# Notebook: a nanobody against an ATP-cone domain

The target was an ATP-cone domain-containing protein from an Oscillospiraceae bacterium; the sequence used may be one domain of it. The binder was a nanobody, a single antibody domain that grips with three loops (CDR1, CDR2 and CDR3) and, here, part of its framework.

Target sequence: MRIIKRSGQNEKFSLNKLRLSVTYASDRSGKPLNKGDLDVVVSEIMQIIGNRDSIKSVHIKMITAGVLYVLGFREISKQYSDFKV

Starting nanobody: QVQLVESGGGLVQAGGSLRLSCAVSGRTFNILYMGWFRQAPGKEREFVATIRVGSGRLLYADSVKGRFTISRDTAKNMVFLQMNSLKIEDTALYYCAVLILYLSDDPDESYLKDYWGQGTQVTVSS

Predicted complex (target, then binder):
Amino acid sequence: MRIIKRSGQNEKFSLNKLRLSVTYASDRSGKPLNKGDLDVVVSEIMQIIGNRDSIKSVHIKMITAGVLYVLGFREISKQYSDFKV
Amino acid sequence: QVQLVESGGGLVQAGGSLRLSCAVSGRTFNILYMGWFRQAPGKEREFVATIRVGSGRLLYADSVKGRFTISRDTAKNMVFLQMNSLKIEDTALYYCAVLILYLSDDPDESYLKDYWGQGTQVTVSS
């Protein structure tokens, strides 16, 4: 699967990079996710992405923010992306 | 707009059961999740259970697994929470909520929006 950046450039999707990005947001919140919660969050993101050939990086951020929000990690979600209210 | 109306709360003895209902109406396009949250006095609102629309995948908080069951009636846009083996610590205001995710080719038109009901009180007594 390819990621389409805001610049228009493509890069290969990395599950490790996704996990790292969530971990960094979690650490900035002051209440780091435990491994079990991180695994659930990542699993939900991957299922929503599905078997796409490509996805925009901004859409990955919105999906990630949505999953974090629905699972009760609102501060982490807010720091990860903007919500429209 | 999306409107959510909860019902079914009340006073119940520990070990008892309640069934919460939530009617969802309005613009129900692009709902990603439907679910239940709760807030006890002096505590932060916490996740209880959710259904991902489309796949039907169910997720539960560890504190309610095996006791609570979320379900939905897709034809009527209703979501339910069957609560069994209730404990005093389950006492809270229970909210129904939906999360909408709309992904547009124009990122400025993409949005993530939550809608909440007013909540229904569940009180568990010893």

Every structure and every change in binding described here was computed by a structure prediction model, not measured. Whether any of these designs really binds is unknown. Residues are numbered sequentially along each chain, so nanobody numbers may differ from standard antibody schemes.

In the starting model, CDR1 and CDR2 sat over a target helix carrying E44, Q47 and I48. The nanobody's R52 and R57 both formed salt bridges with the target's E44, while its Y33 hydrogen-bonded to that residue and packed against I48 and V70. CDR3 ran along the target from K56 past H59, M62 and I63 to G66, mostly with leucines. Framework residues F37, F47 and W116 covered the target's Y69, V70 and L71. One awkward spot was the nanobody's R45, close to the target's R74, which has the same charge.

Each trial below was built on the incumbent, the best design up to that point.

## The CDR3 leucines and their neighbours

Trial 1 combined L103→E/D114→N. L103 had packed on the target's H59, and D114 had both hydrogen-bonded to and packed on Y69. Predicted affinity was much lower, and the incumbent stayed. The model could not place either new side chain with confidence. One plausible cause is the charge that glutamate brought to a spot held by a nonpolar leucine, though the pair was never separated.

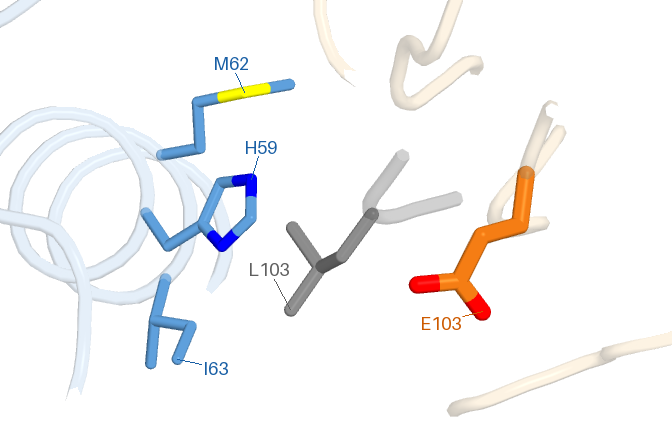
L103→E, with the variant laid onto the earlier design's pose: old side chain gray, new one orange, and target residues H59, M62 and I63 blue. Throughout, dashed lines are the polar contacts of just the one model drawn; the description keeps to bonds found in a majority of the models.

Trial 2 was a single replacement, S104→R. The backbone of S104 had hydrogen-bonded to the target's H59. Computed binding went down, and the incumbent was kept. No reliable placement emerged for the arginine. Its added positive charge may have been unwelcome in a neighbourhood that includes the target's K56.

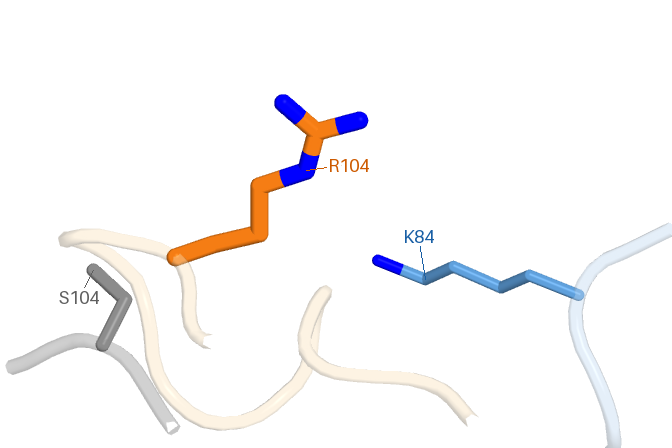
S104→R, with the variant laid onto the earlier design's pose, beside the target's K84.

Trial 3 tested L101→R. L101 had packed on M62 and I63, two nonpolar target residues. The replacement was predicted to destabilize the complex strongly, so the incumbent was unchanged. Its contacts could not be read with any certainty, but a charged side chain is probably a poor substitute for leucine against such a greasy surface.

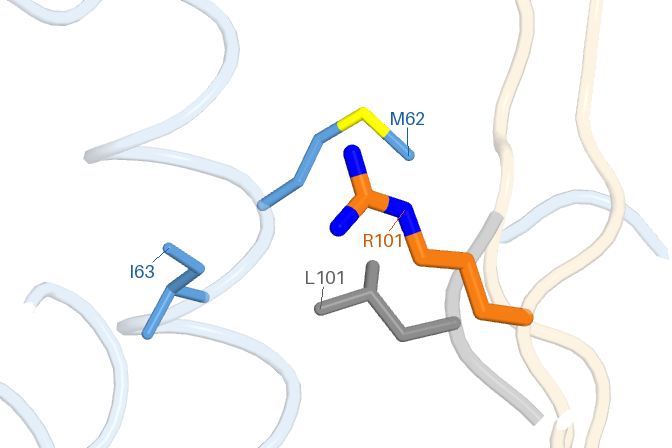
L101→R, with the variant laid onto the earlier design's pose, near the target's M62 and I63.

## CDR1 and CDR3 changed together

Trial 4 paired Y33→K/L103→P. Y33 had hydrogen-bonded to the target's E44 and packed on I48 and V70; L103 had packed on H59. The result was a predicted loss, and the incumbent held. The new interface was too uncertain to describe. Lysine could in principle attract E44, but it lacks the aromatic ring that had covered I48 and V70, which may have cost more.

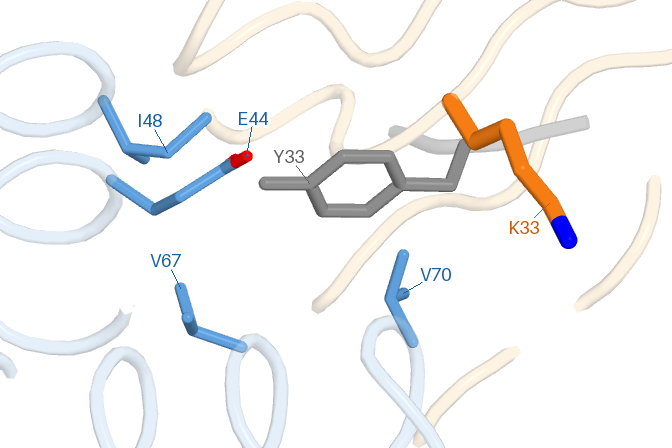
Y33→K, with the target's E44, I48, V67 and V70 drawn.

Trial 5 replaced one CDR3 residue, Y111→N. Y111 had made only marginal contact with the target's M62. Even so, predicted affinity was far lower, and the incumbent remained. The asparagine had no dependable pose, and so slight an original contact does not explain so large a drop.

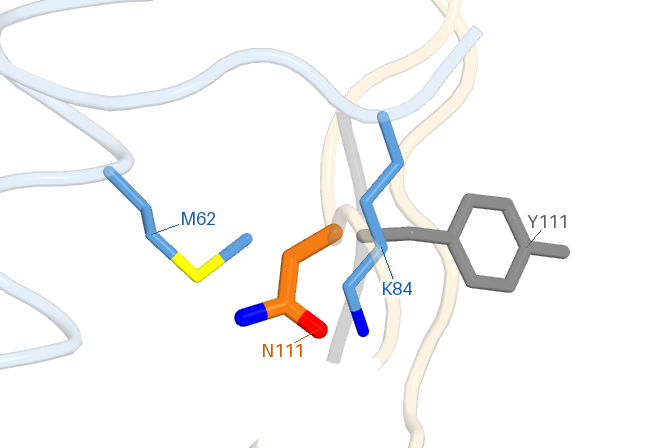
Y111→N, with the variant laid onto the earlier design's pose, near the target's M62 and K84.

Trial 6 joined Y33→Q/D105→F. Y33 had the contacts with E44, I48 and V70 already described, and the backbone of D105 had hydrogen-bonded to the target's K56. Computed binding fell sharply; the incumbent was not replaced. Neither new residue settled into a trustworthy position. Glutamine's lack of an aromatic ring is one possible reason, but the change at D105 could equally have mattered.

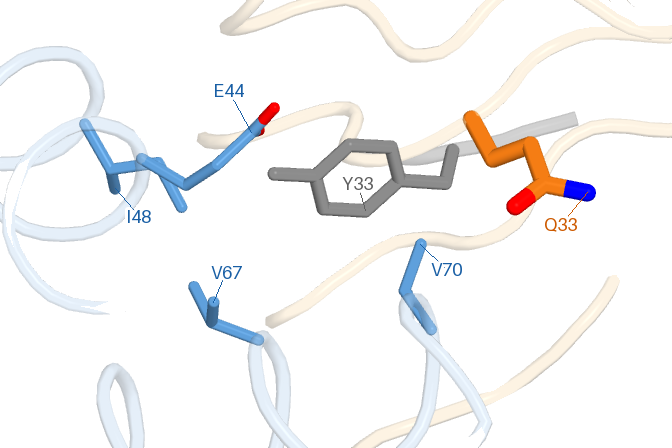
Y33→Q, with the target's E44, I48, V67 and V70 drawn.

## The far side of the CDR3 loop

Trial 7 made D108→L/L112→P. D108 had no lasting contact with the target, whereas L112 had packed on A65 and G66. A large predicted loss followed, leaving the incumbent in place. The modelled contacts were again unreliable. Proline restricts the backbone and may have disturbed the loop, though the effect of D108→L cannot be ruled out.

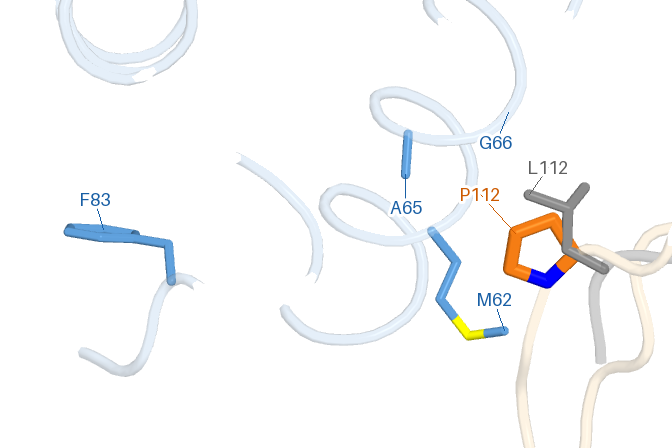
L112→P, with the target's M62, A65, G66 and F83 drawn.

Trial 8 was P107→Y alone. P107 had packed on the target's V58. This replacement was predicted to stabilize the complex by a large margin, and it became the incumbent. Y107 still packed on V58, while in CDR2 the nanobody's R57 gained a hydrogen bond to the target's S43 and L59 began packing on V40. Tyrosine's larger aromatic side chain may cover V58 better, but the listed contacts account for only part of so large a gain.

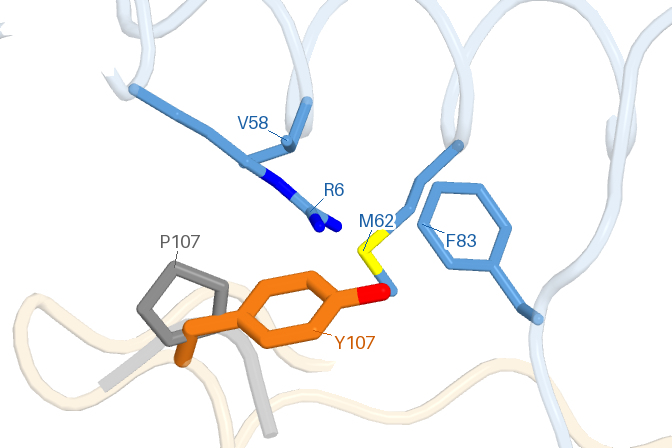
P107→Y, with the target's R6, V58, M62 and F83 drawn.

## CDR2 position 54 with its partners

Trial 9 combined G54→Y/L103→F. G54 had no steady contact with the target; in the new incumbent, L103 packed on H59, M62 and I63. Predicted affinity dropped a long way, and the incumbent stood. No clear pose was available for either aromatic residue. Phenylalanine kept position 103 nonpolar, so the contacts offer no ready explanation.

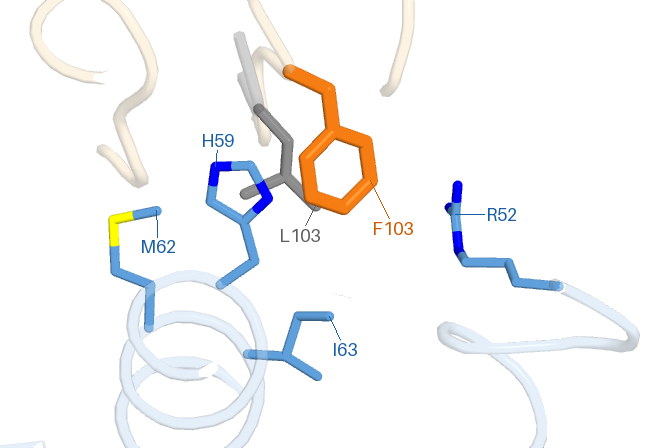
L103→F, with the target's R52, H59, M62 and I63 drawn.

Trial 10 tried G54→Y with a different partner, Y33→F. Y33 had still hydrogen-bonded to E44 and packed on I48 and V70, and G54 had remained without a steady contact. This was another large predicted loss, and the incumbent carried on. Here the new contacts were visible: F33 packed on Y69 and V70, and Y54 hydrogen-bonded to E44 and packed on E44 and I48. Elsewhere, the nanobody's F37 lost V70, F47 lost L71, and R52 lost its hydrogen bond to Q47. The bulk added at position 54 may have displaced those framework contacts.

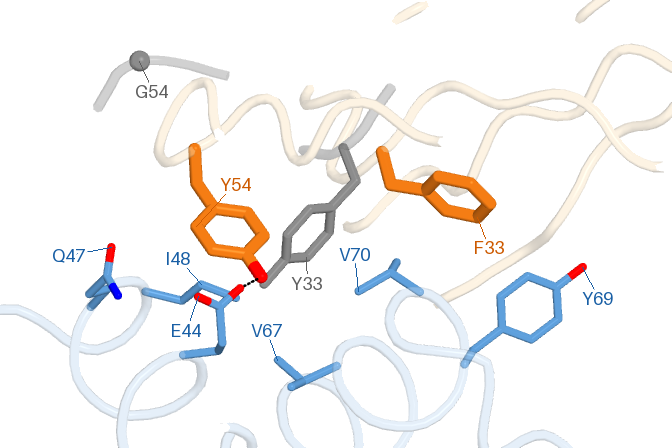
Y33→F/G54→Y, with the target's E44, Q47, I48, V67, Y69 and V70 drawn.

## D105 and the target's K56

Trial 11 isolated D105→L. The backbone of D105 had hydrogen-bonded to K56. The replacement was predicted to destabilize the complex severely, and the incumbent was retained. The leucine's contacts were not resolved with confidence. Removing a negative charge from beside a lysine is a likely part of the cost.

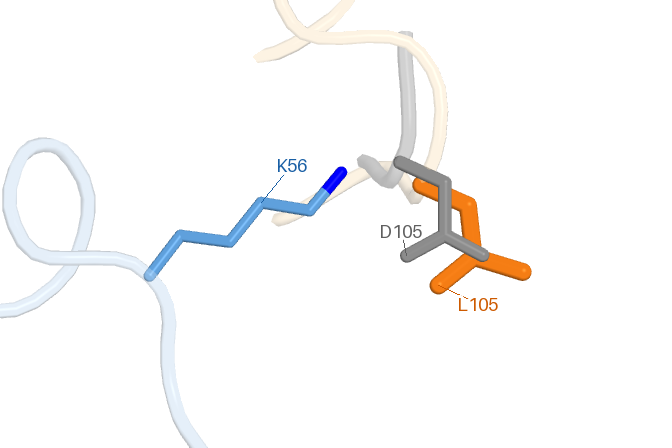
D105→L, with the target's K56 drawn.

Trial 12 repeated D105→L alongside L101→I. L101 had packed on M62 and I63. Computed binding was again much lower, with no change of incumbent. I101 kept M62 but not I63, and Y33 now packed on E44. The backbone of L105 still hydrogen-bonded to K56, so losing that bond cannot explain this result; the missing acidic side chain remains a reasonable suspect.

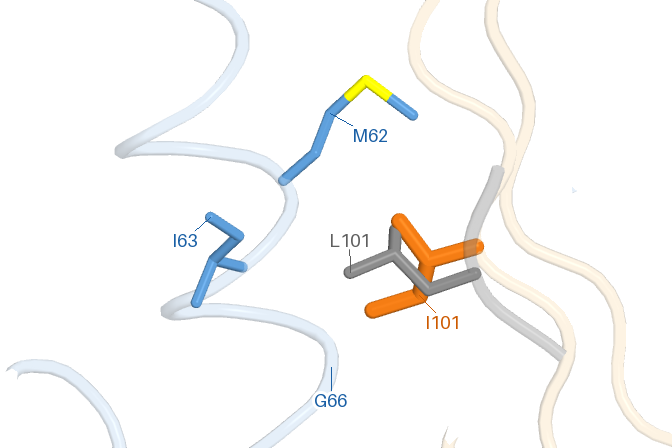
L101→I, with the target's M62, I63 and G66 drawn.

## The end of CDR3 against Y69

Trial 13 introduced S110→T/D114→L. S110 had packed on M62, and D114 had hydrogen-bonded to and packed on Y69. Predicted affinity was higher, and this pair joined the incumbent. T110 packed on H59, while L114 kept its packing on Y69 without the hydrogen bond. The nanobody's F37 moved from V70 to Y69, and its own E44 formed a salt bridge with the target's R74. A nonpolar leucine may suit the ring of Y69 better than a charged aspartate, but the two replacements were not tested apart.

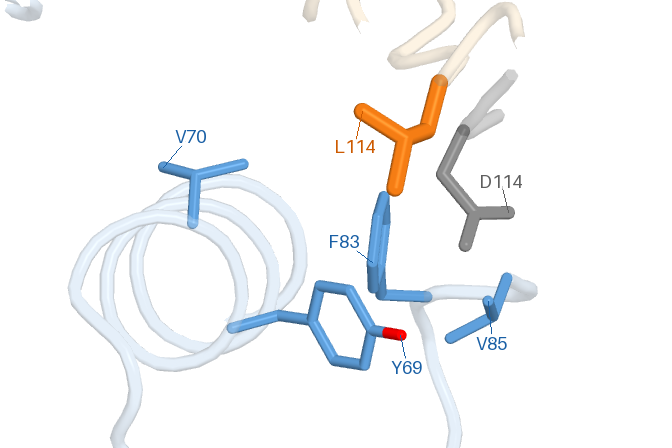
D114→L, with the target's Y69, V70, F83 and V85 drawn.

## CDR1 and the CDR3 tip revisited

Trial 14 brought together Y33→F/L103→F. By now Y33 hydrogen-bonded to the target's E44 and packed on V70 and L71, while L103 packed on R52 and H59. The model gave a predicted gain, and both replacements were carried forward. F33 packed on E44, V70 and L71; F103 only grazed R52. The nanobody's E44 gained a salt bridge with K78, but L101 lost I63 and D105 lost a salt bridge with R52. Phenylalanine's nonpolar ring fits the V70 and L71 surface, which may have offset the lost hydrogen bond.

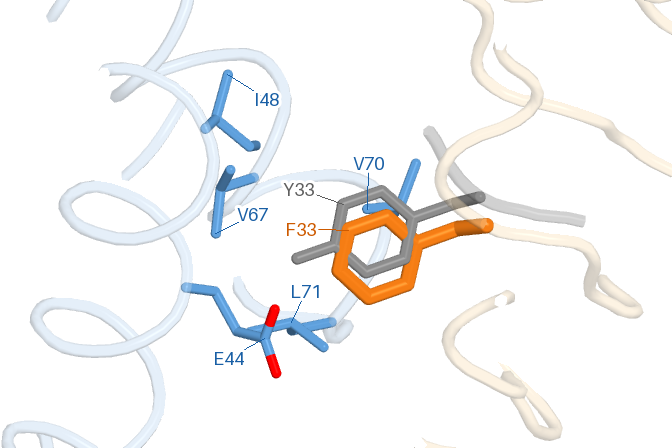
Y33→F, with the target's E44, I48, V67, V70 and L71 drawn.

Trial 15 changed L101→I/S104→D. L101 now had only a faint contact with I48, and S104 had no steady one. Computed binding went up, making this the new incumbent. I101 packed on I63, as did F103; D105 regained its salt bridge with R52, and the backbone of D108 hydrogen-bonded to K56. D104 itself touched nothing consistently, though its negative charge may be at ease near the basic R52 and K56.

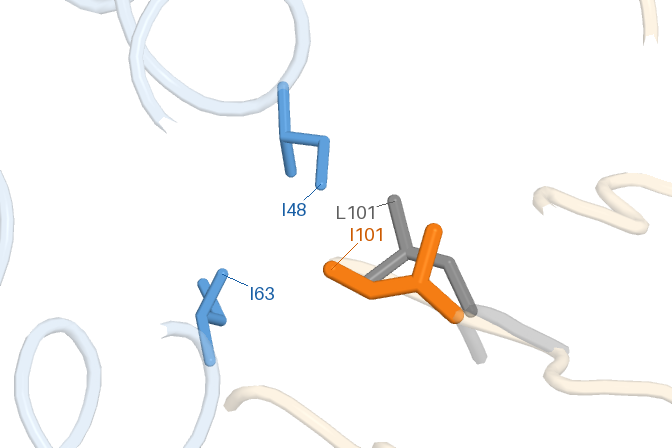
L101→I, with the target's I48 and I63 drawn.

Trial 16 tested F33→L/F103→Y. F33 had packed on E44, V70 and L71, and F103 on R52 and I63. Predicted affinity was far lower, so the incumbent was left as it was. Neither side chain was placed with confidence. Leucine is nonpolar but not aromatic, and losing the ring at position 33 may have hurt; the tyrosine at 103 could also have contributed.

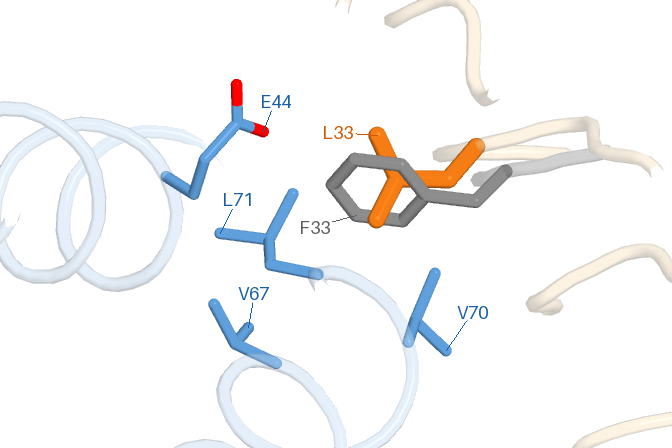
F33→L, with the target's E44, V67, V70 and L71 drawn.

The overall best was therefore the design from trial 15, with a large predicted gain over the start and a confidently modelled interface. It carried Y33→F, L101→I, L103→F, S104→D, P107→Y, S110→T and D114→L.

Final nanobody: QVQLVESGGGLVQAGGSLRLSCAVSGRTFNILFMGWFRQAPGKEREFVATIRVGSGRLLYADSVKGRFTISRDTAKNMVFLQMNSLKIEDTALYYCAVLIIYFDDDYDETYLKLYWGQGTQVTVSS

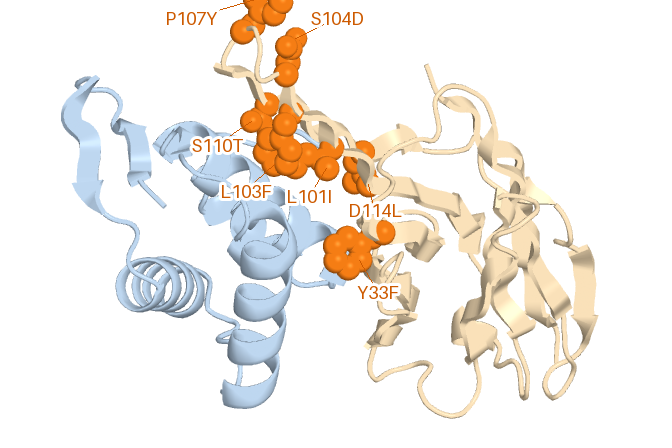
The whole final complex, with the target pale blue, the nanobody pale orange and the side chains that differ from the start shown as orange spheres.

## What this target wants from a binder

The predictions favor an aromatic residue at nanobody position 33, over the target's V70 and L71. Lysine, glutamine and leucine there all came with losses, though always beside a second replacement. Phenylalanine appeared in both a losing and a winning pair, so its partner mattered.

In CDR3, position 101 favors a nonpolar side chain facing I63; arginine alone was costly. Position 103 also seems to favor a nonpolar residue, with phenylalanine kept in the end, but every test there was paired. Tyrosine at 107 has the clearest support, because it was tested alone and gave a large predicted gain. Leucine at 114, against Y69, is promising but arrived together with T110.

Charge matters too. D105 is best kept near the target's basic R52 and K56, since leucine there was costly even alone. At 104, arginine alone lowered predicted affinity, while aspartate came in with a winning pair. Around the target's acidic E44, the nanobody's R52 and R57 supply matching positive charge, and its own E44 does the reverse for R74 and K78.

The predictions advise against asparagine at 111, and against tyrosine at 54, which was present in two large losses but never tested alone. Proline at 112 is also doubtful, though it too was tested only in a pair.